A minibinder for a bacterial DUF2344 domain-containing protein: mutations at the interface and their predicted effects

The target is a DUF2344 domain-containing protein from Bacteria, and the binder is a small helical protein of 93 residues. Every structure and binding effect described here is inferred by computation, not observed in an experiment.

Target sequence: MIDVRTVFEKKGRAKYISHLDLNRFMMRAFRRSGLPIWYTEGFNPHPYVTFALALSLGFESEYEIMDFSLTEGVSFGKVKKILNEILPEGLKIVYVMTPEHSIKDIEKSEFSVEYFTEFPDRLSDEMKKFLERDEITVEKKTKKGMKSIDIKPDIEVYDIQKTDDGKLVFNIKLPAGTQTNLNPALFIQAFSEFSDVKFETGRICRTKILCADGELFK
Starting design: QKEFENPGEYILYIWEKDKDIKKVLQEIAHYFGLSLSIEEQLKEYFDDPEEVEKLLRIFARYGLEKFEDLFEKLDNGELTVEEVIEKIEEIAQ

A model of the two together, with the target as the first chain:
């Protein structure tokens, strides 16, 4: 049995494929591929394909992880070629490799986020003010009422830049993995409630999956 | 060869044969298309066979499709496992 890890992109129209639909699509794709993928045993065998992390509907990614196993040897170049011939526009296998890390080694995700605004300088100043606060509190409803969570210790925002076409772009690292997952939408919502400057959220794209010490997950 | 009205009944059937927590959680993760990181969170949360069986009986009764939105929110980090379980139990009242 040969364990295979792929890195794939999810961009353009493919960002509107839900993670559940992506999983179902990949089951069918592997069945059609002719690749000697390992099937689960038991009463309902299916191709054993796993994704390290899910991606929210409407998000793009440069670094998604899909794992599977082969029952016999196939070159990784051939795996990449066959899969890319089947995948729809917007899904693209970028790397095929032997897994180096366990999914338990994942600690963070990095995203690139775009804001559209008429006032990029003012929005940048609002972002700096927001990030200087002692807490960034998000409210969650439960049966018992509202529950407040401070996300500031868990996030890192950096590389805040204004572009020539009136955008504010930044990177954000957030917890991801087997312990916690923090969606960048929570940060975006909290900032929207804080800021006096109006903006619209544009592209949200996962750029990296990280282990401890900032090592790239692979 | 047994036939099942829905996948939830299938998962309850394999539970009743094997009482294998990890196996049924893997089947749940497969149905909902959960990431492997979330599957591991479920395995850490569920260690009591009584709690597992209660959940599986809800799935068999209401159908897994009823809960697809909740598990999508779990996978994208919007809800925790505990919050999802609380909402499932609320629906099943």
């Amino acid at each position: 049995m040969i364990d295979v890890r792929t890195v794939f992109e999810k961009k353009g129209r493919a960002k509107y494929i839900s993670h559940l639909d992506l999983n179902r699509f990949m089951m069918r794709a592997f069945r059609r591929s002719g690749l000697p993928i390992w099937y689960t045993e038991g009463f309902n065998p299916h191709p054993y394909v796993t994704f390290a992390l899910a991606l929210s509907l409407g998000f793009e990614s440069e670094y998604e992880i899909m794992d599977f196993s082969l029952t016999e040897g196939v070159s990784f170049g051939k795996v990449k070629k066959i899969l890319n011939e089947i995948l729809p526009e917007g899904l693209k296998i970028v790397y095929v490799m032997t897994p180096e890390h366990s999914i338990k080694d994942i600690e963070k995700s990095e995203f690139s986020v775009e804001y559209f605004t008429e006032f990029p300088d003012r929005l940048s100043d609002e972002m700096k003010k927001f990030l200087e606060r002692d807490e960034i509190t998000v409210e969650k409803k439960t049966k018992k009422g509202m529950k407040s969570i401070d996300i500031k210790p868990d996030i890192e925002v950096y590389d805040i830049q204004k572009t020539d076409d009136g955008k504010l772009v930044f990177n954000i690292k957030l917890p991801a993995g087997t312990q916690t997952n923090l969606n960048p939408a929570l940060f975006i919502q909290a900032f929207s409630e804080f800021s006096d400057v109006k903006f619209e959220t544009g592209r949200i794209c996962r750029t990296k999956i990280l282990c401890a010490d900032g090592e790239l997950f692979k | 060869q047994k036939e099942f009205e829905n996948p939830g009944e299938y998962i309850l059937y394999i539970w009743e044969k094997d009482k294998d927590i990890k196996k049924v959680l893997q089947e749940i993760a497969h149905y909902f298309g959960l990431s492997l990181s979330i599957e591991e969170q479920l395995k850490e949360y569920f260690d009591d066979p009584e709690e597992v069986e209660k959940l599986l009986r809800i799935f068999a009764r209401y159908g897994l499709e009823k809960f697809e939105d909740l598990f999508e929110k779990l996978d994208n980090g919007e809800l925790t496992v505990e919050e999802v379980i609380e909402k499932i139990e609320e629906i099943a009242q």

The starting design lies across a long target loop running from about Thr40 to Leu57, with helices and strands on either side. In the binder's first helix, Tyr10 and Tyr13 cover the target's Phe43, and Tyr10 also reaches Asn44. His30, in helix 2, meets the target's Met27 and His46. Where helix 3 begins, Ser35 rests on Leu53, Leu36 sits against Thr50 and Ile103, and Leu36 and Ser37 pair backbone to backbone with Phe51 and Ala52. In helix 5, Glu68 forms a salt bridge with the target's Arg24, while Asp75 and Asn76 touch Ala54 and Ser56. Near the binder's last helix, the target shows a cluster of lysines: 140, 141, 143, 144 and 147. This design is the first template.

1. The first design carries H30K. His30 sits against the target's Met27 and His46 and hydrogen-bonds to His46. The mutation is predicted to be neutral, so the template stays as it is. Lys30 only grazes His46, and the hydrogen bond is gone. Lysine is longer and charged, and it probably finds no firm partner here, yet the prediction registers no clear cost.

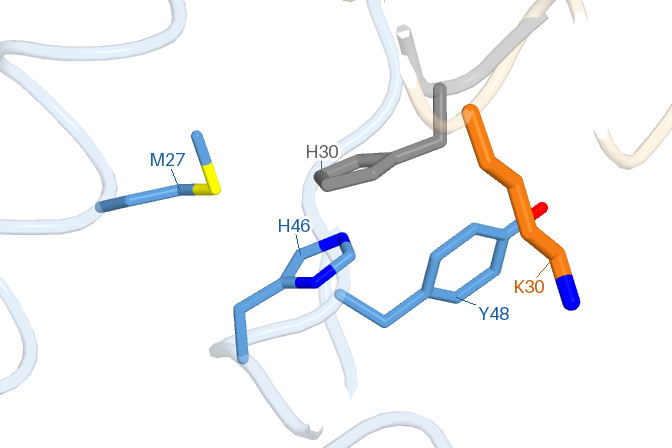
Close-up of H30K with the target's Met27, His46 and Tyr48; the old side chain is gray, the new one orange and the target's residues blue. Here and below, any dashes link polar atoms that lie close in one sampled model; the text counts only contacts that most of the models share.

2. The next design combines E3H/K87E. Glu3, in the leading loop, and Lys87, in the last helix, both lack steady contact with the target. Together the mutations are predicted to boost binding, and this design becomes the template. Glu87 now rests against the target's Lys143, while His3 still touches nothing. Swapping a positive charge for a negative one beside lysines is a plausible reason, although the pair is not separated. Elsewhere, the backbone of Gly33 gains a hydrogen bond to Asn23, and Glu68 loses its contacts with Leu20 and Arg24.

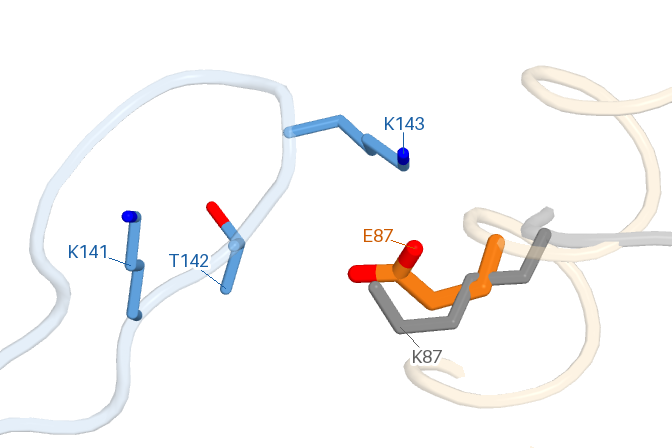
Close-up of K87E with the target's Lys141, Thr142 and Lys143.

3. G77N/E83Q changes a glycine that brushes the target loop around Asn181 to Leu186, and a glutamate that forms salt bridges with the target's Lys140 and Lys147. The design is predicted to diminish binding, and the template is kept. Asn77 settles on Asn181, but Gln83 touches Thr142 instead of bridging to the lysines. Glutamine is similar in size to glutamate but uncharged, which may explain the loss; the part played by G77N remains unknown.

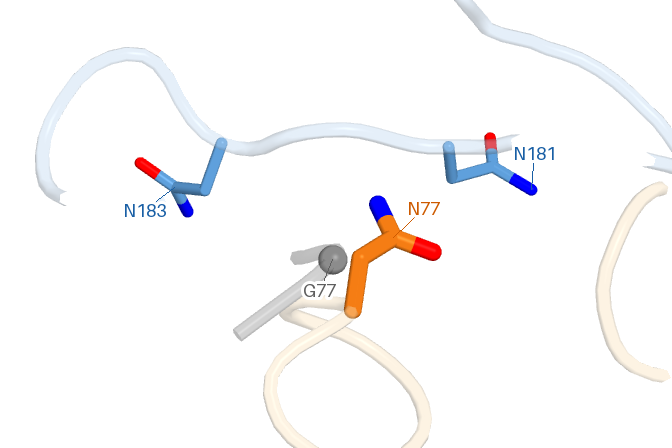
Close-up of G77N with the target's Asn181 and Asn183.

4. H30Q/E87Q alters two residues that touch the target: His30 lies against His46, and Glu87 against Lys143. The combination is predicted to be deleterious and is not carried forward. Gln30 shifts to Tyr48, and Gln87 has no steady contact. Glu68 regains its salt bridge with Arg24, but this does not rescue the prediction. Losing the negative charge opposite Lys143 is a likely contributor, though either mutation could be responsible.

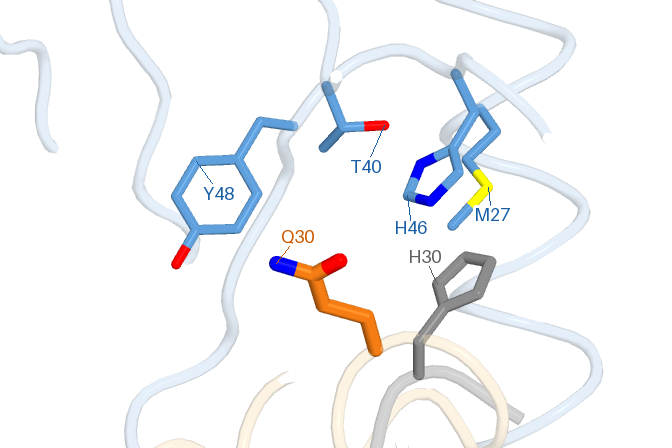
Close-up of H30Q with the target's Met27, Thr40, His46 and Tyr48.

5. H30R/S37N pairs the same histidine with Ser37, whose backbone pairs with Ala52 and whose side chain hydrogen-bonds to the backbone of that residue. Ser37 also touches the target's Gly177 and Thr178. This design is predicted to diminish binding strongly, so the template does not change. Arg30 reaches Thr40 as well as His46. Asn37 keeps the backbone pairing, but its side chain now bonds to the backbone of Gly177. Glu83 also loses its salt bridge with Lys140. Asparagine is bulkier than serine and may fit this close contact less well, but the two mutations cannot be told apart.

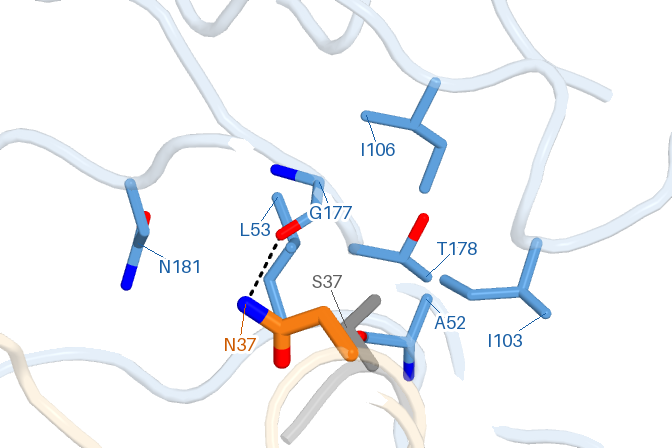
Close-up of S37N with the target's Ala52, Leu53, Ile103, Ile106, Gly177, Thr178 and Asn181.

6. P7A/I14V/S35A touches the interface at only one position. Pro7 and Ile14, both in helix 1, make no steady contact, while Ser35 rests on the target's Leu53 and Ala54. The prediction is deleterious, and the template remains in place. Ala35 keeps both neighbors, so the direct contacts do not explain the result. Farther away, Glu83 loses its salt bridge with Lys140, and the backbones of Gly33 and Glu78 lose hydrogen bonds to the target. Which mutation matters is unclear.

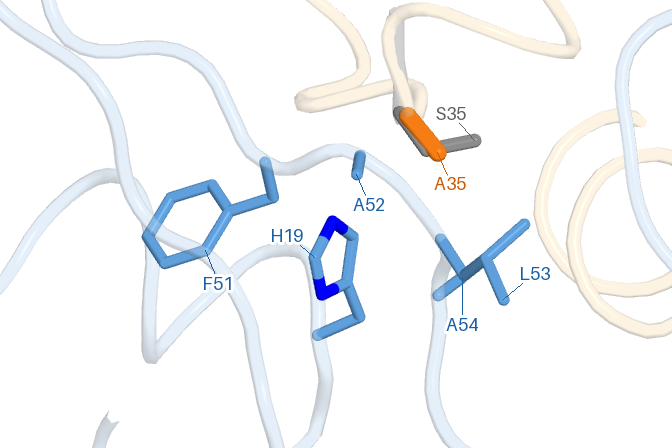
Close-up of S35A with the target's His19, Phe51, Ala52, Leu53 and Ala54.

7. P7A/S37N/R57K joins Ser37, with its bonds to Ala52, to Pro7 and Arg57, neither of which steadily touches the target. The design is predicted to diminish binding, and the template stands. Asn37 again keeps its backbone pairing with Ala52 and turns its side-chain bond to the backbone of Gly177, while Ala7 and Lys57 remain without contact. The larger polar side chain at position 37 may again be a poor fit, but its effect is not isolated.

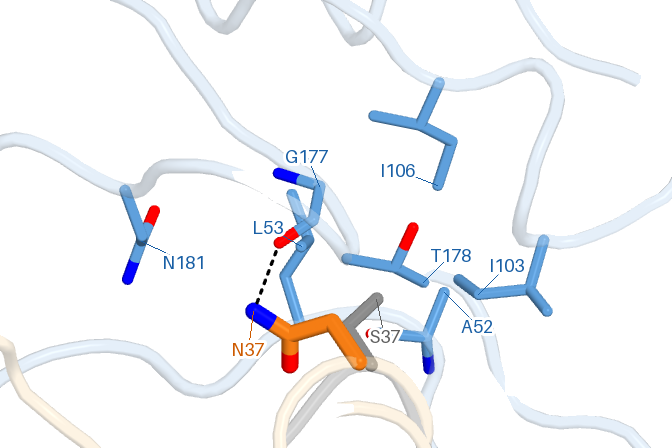
Close-up of S37N with the target's Ala52, Leu53, Ile103, Ile106, Gly177, Thr178 and Asn181.

8. E83M/E90R replaces two acids in the last helix. Glu83 forms salt bridges with the target's Lys140 and Lys147, and Glu90 lies against Lys143. Here the predicted effect is strongly deleterious, and the mutations are dropped. Met83 touches Lys141 but cannot form a salt bridge, and Arg90 has no steady contact. The likely reason is charge: one negative side chain is lost, and another becomes positive beside a positive patch. The share of each is not known.

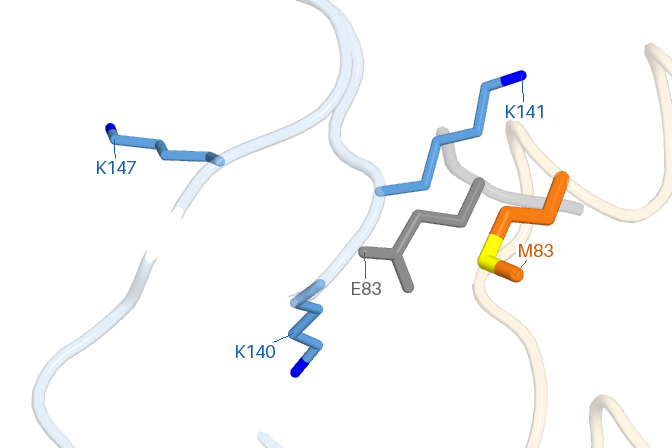
Close-up of E83M with the target's Lys140, Lys141 and Lys147.

9. P7A is made alone. Pro7 sits in helix 1 with no steady target contact. The mutation is predicted to be deleterious, and the template is retained. Ala7 touches nothing either; the recorded difference is the loss of the hydrogen bond from the Gly33 backbone to the target's Asn23. The contacts give no direct explanation, though proline and alanine differ in backbone freedom, so an effect within the binder is possible.

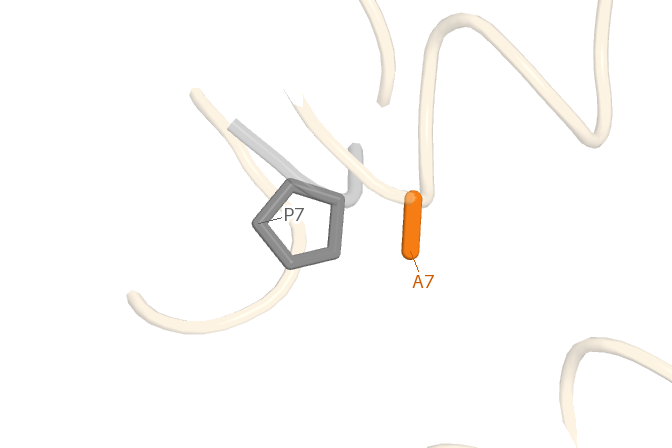
Close-up of P7A, where no target residue is close enough to be drawn.

10. F46L/T80D/E87K includes one interface residue of note, Glu87, which rests on the target's Lys143. Phe46 makes no steady contact, and Thr80 barely reaches Lys140. Binding is predicted to diminish, leaving the template unchanged. Lys87 loses its hold on Lys143, Asp80 makes only light contact with Lys140 and Lys147, and Leu46 touches nothing. Like charges at Lys87 and Lys143 offer a reasonable explanation, though the other mutations may contribute.

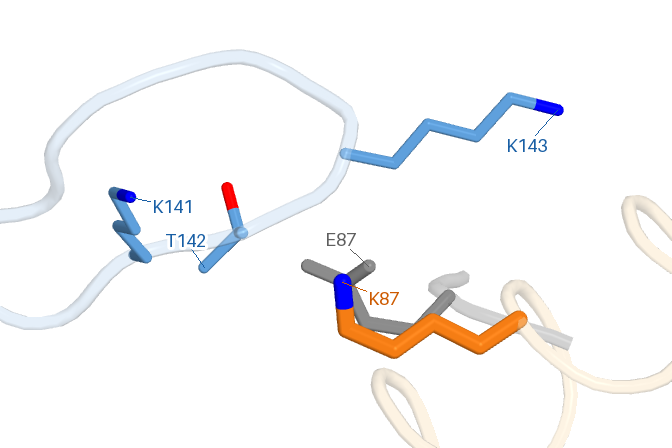
Close-up of E87K with the target's Lys141, Thr142 and Lys143.

11. P7A/D75M/T80D brings together Pro7, which is away from the target, Asp75, which sits on Ala54, and Thr80, which lightly touches Lys140. This combination is predicted to boost binding, and it becomes the template. Met75 covers His19 as well as Ala54, while Asp80 still makes only slight contact with Lys140. The binder also shifts its pose, and His30 regains Met27. A nonpolar methionine probably suits Ala54 better than a charged aspartate does, but the gain belongs to the combination.

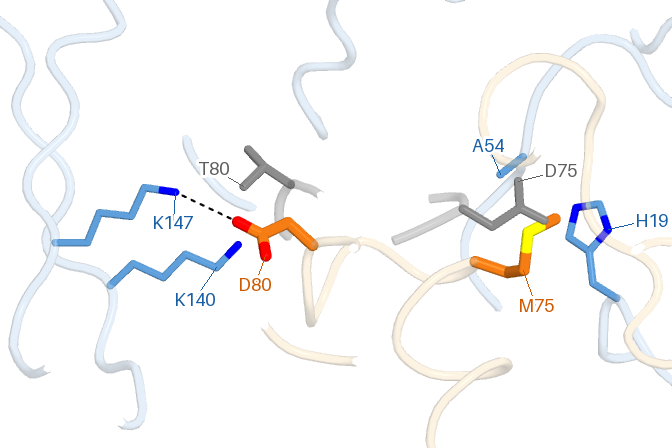
Close-up of D75M and T80D with the target's His19, Ala54, Lys140 and Lys147.

12. S35A returns as a single mutation on the new template. Ser35 rests on the target's Leu53 and Ala54, and its side chain hydrogen-bonds to the backbone of Ala54. The change is predicted to be beneficial, and this design becomes the template. Ala35 keeps both neighbors but gives up the hydrogen bond. Elsewhere, side-chain hydrogen bonds appear from Lys23 to the backbone of Glu41, from Glu27 to His46, and from Ser37 to the backbone of Ala52. A small nonpolar residue plausibly suits the Leu53 and Ala54 surface.

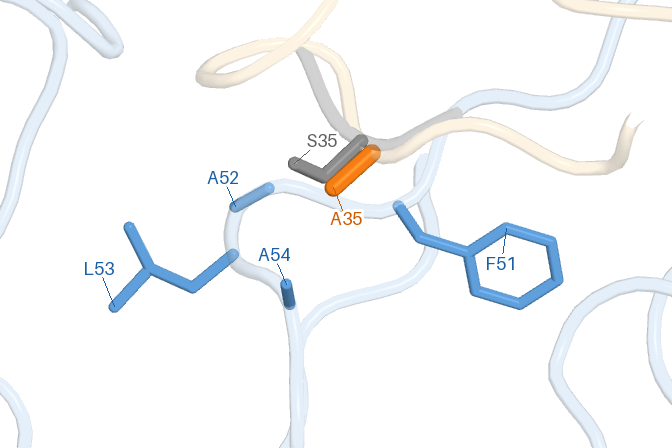
Close-up of S35A with the target's Phe51, Ala52, Leu53 and Ala54.

13. Q26K/H30Q/E86D works mainly on helix 2. Gln26 lies on the target's Tyr48, His30 contacts Met27 and His46 and bonds to Asn23 through its backbone, and Glu86 grazes Lys143 and Lys144. The design is predicted to be deleterious, so the template holds. Lys26 only skims Tyr48, Gln30 moves to Tyr48, and Asp86 settles on Lys143. The hydrogen bond from Glu27 to His46 also disappears. Glutamine lacks histidine's aromatic ring, which may weaken this corner, but the mutations are not separated.

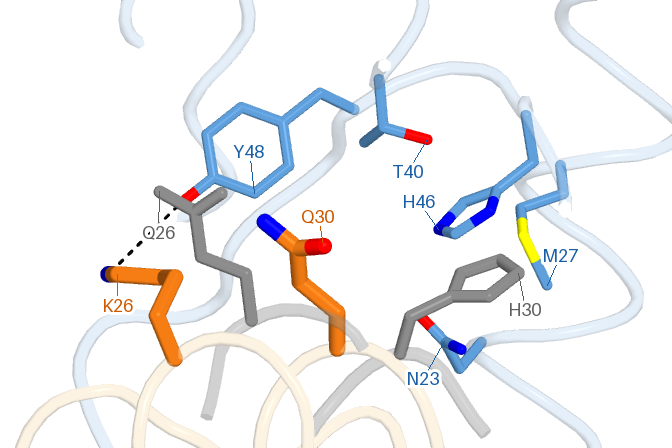
Close-up of Q26K and H30Q with the target's Asn23, Met27, Thr40, His46 and Tyr48.

14. E27L is a single mutation in helix 2, where Glu27 hydrogen-bonds to the target's His46. It is predicted to diminish binding strongly, and the template is kept. Leu27 has no steady contact. Tyr13 also loses Phe43, and Lys23 loses its bond to the backbone of Glu41. Leucine cannot form the side-chain hydrogen bond that glutamate makes, which is the simplest explanation for the drop.

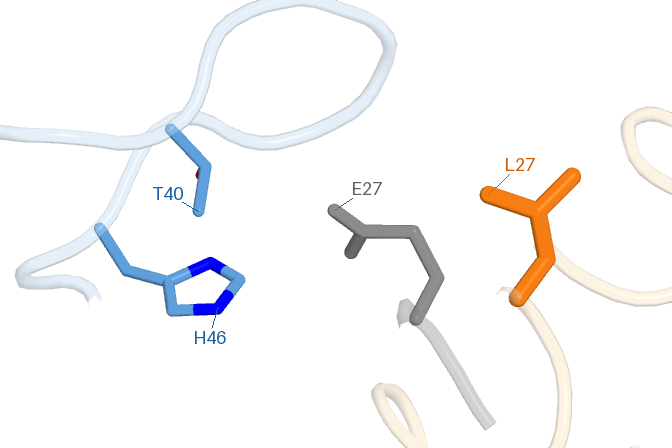
Close-up of E27L with the target's Thr40 and His46.

15. E83A is also made alone. In this template, Glu83 makes only light contact with the target's Lys140, Lys141, Thr142 and Lys143. The mutation is predicted to be deleterious and is not adopted. Ala83 reaches none of them, and contacts farther away, from Phe4 to Phe43 and from Glu27 to His46, are lost too. Removing a negative charge near several lysines probably matters even where the contact is light.

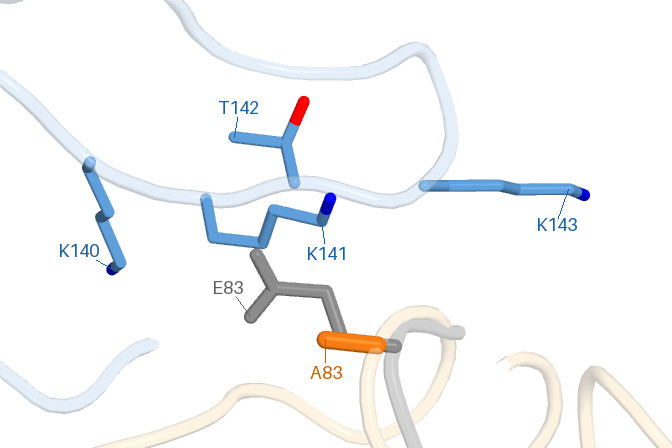
Close-up of E83A with the target's Lys140, Lys141, Thr142 and Lys143.

16. F4L/L36Y/M75I changes three nonpolar contacts. Phe4 sits on the target's Phe43, Leu36 on Thr50 and Ile103, and Met75 on His19 and Ala54. Together they are predicted to be strongly deleterious, and the template is unchanged. Leu4 loses Phe43, and Ile75 keeps both its neighbors. Tyr36 keeps its contacts and adds Lys104 and Thr178, but Ser37 loses its backbone pairing with Ala52. The larger, polar tyrosine may disturb that pairing, and the lost aromatic contact at Phe43 may add to the cost; neither is isolated.

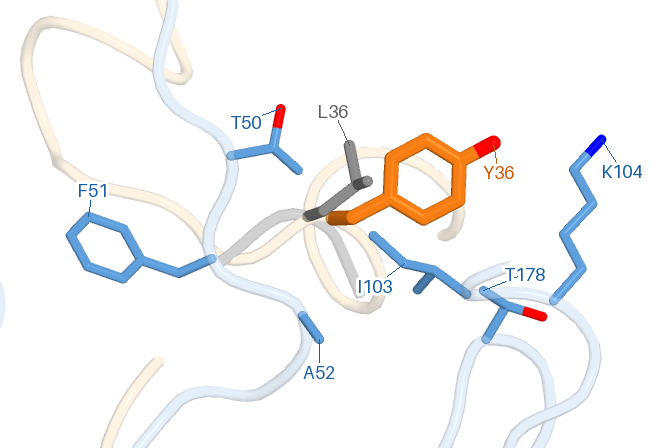
Close-up of L36Y with the target's Thr50, Phe51, Ala52, Ile103, Lys104 and Thr178.

The best design overall is the one formed by S35A in paragraph 12. Relative to the start it carries E3H/P7A/S35A/D75M/T80D/K87E, and it is predicted to bind far more strongly than the starting design.

Final design: QKHFENAGEYILYIWEKDKDIKKVLQEIAHYFGLALSIEEQLKEYFDDPEEVEKLLRIFARYGLEKFEDLFEKLMNGELDVEEVIEEIEEIAQ

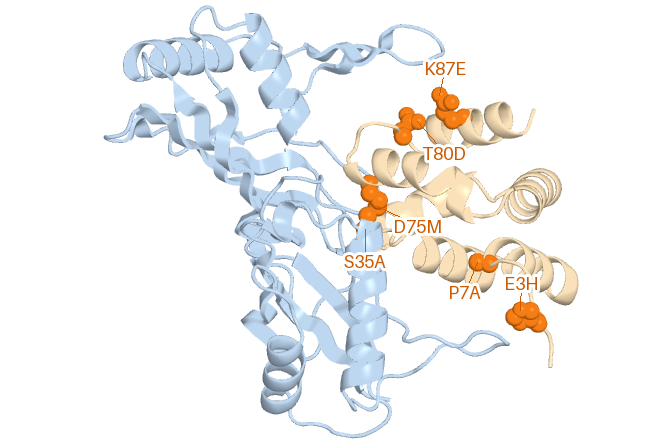
The whole final complex, target pale blue and binder pale orange, with the side chains that differ from the start shown as orange spheres.

What this target wants from a binder, as far as the predictions go, is acid at one end, a snug nonpolar fit in the middle and aromatic cover at the other end. The clearest lesson concerns the target's lysines. Position 83 favors glutamate: alanine alone is predicted to be deleterious, and glutamine and methionine both appear in weaker combinations. Positions 87 and 90 also seem to favor glutamate, though their replacements were never tested alone. Avoid placing positive or neutral side chains here.

Around His46, Glu27 is worth keeping, since leucine alone is predicted to be costly. His30 is less certain: lysine is neutral in the starting design, while glutamine and arginine appear only in weaker combinations. Along the central loop, alanine at position 35 is favored in the later template, although it also appears in a weaker combination earlier. Leucine at 36 and serine at 37 are the safer choices, and methionine at 75 looks better than aspartate, each with the doubt that comes from joint changes.

At the target's Phe43, the predictions place Phe4, Tyr10 and Tyr13. Keeping these aromatic is sensible, but the tyrosines were never varied, and Phe4 was changed only alongside others. Finally, residues away from the interface still count: P7A is predicted to be deleterious alone, yet it belongs to the best design. A mutation's value depends on its template, so test it alone where possible.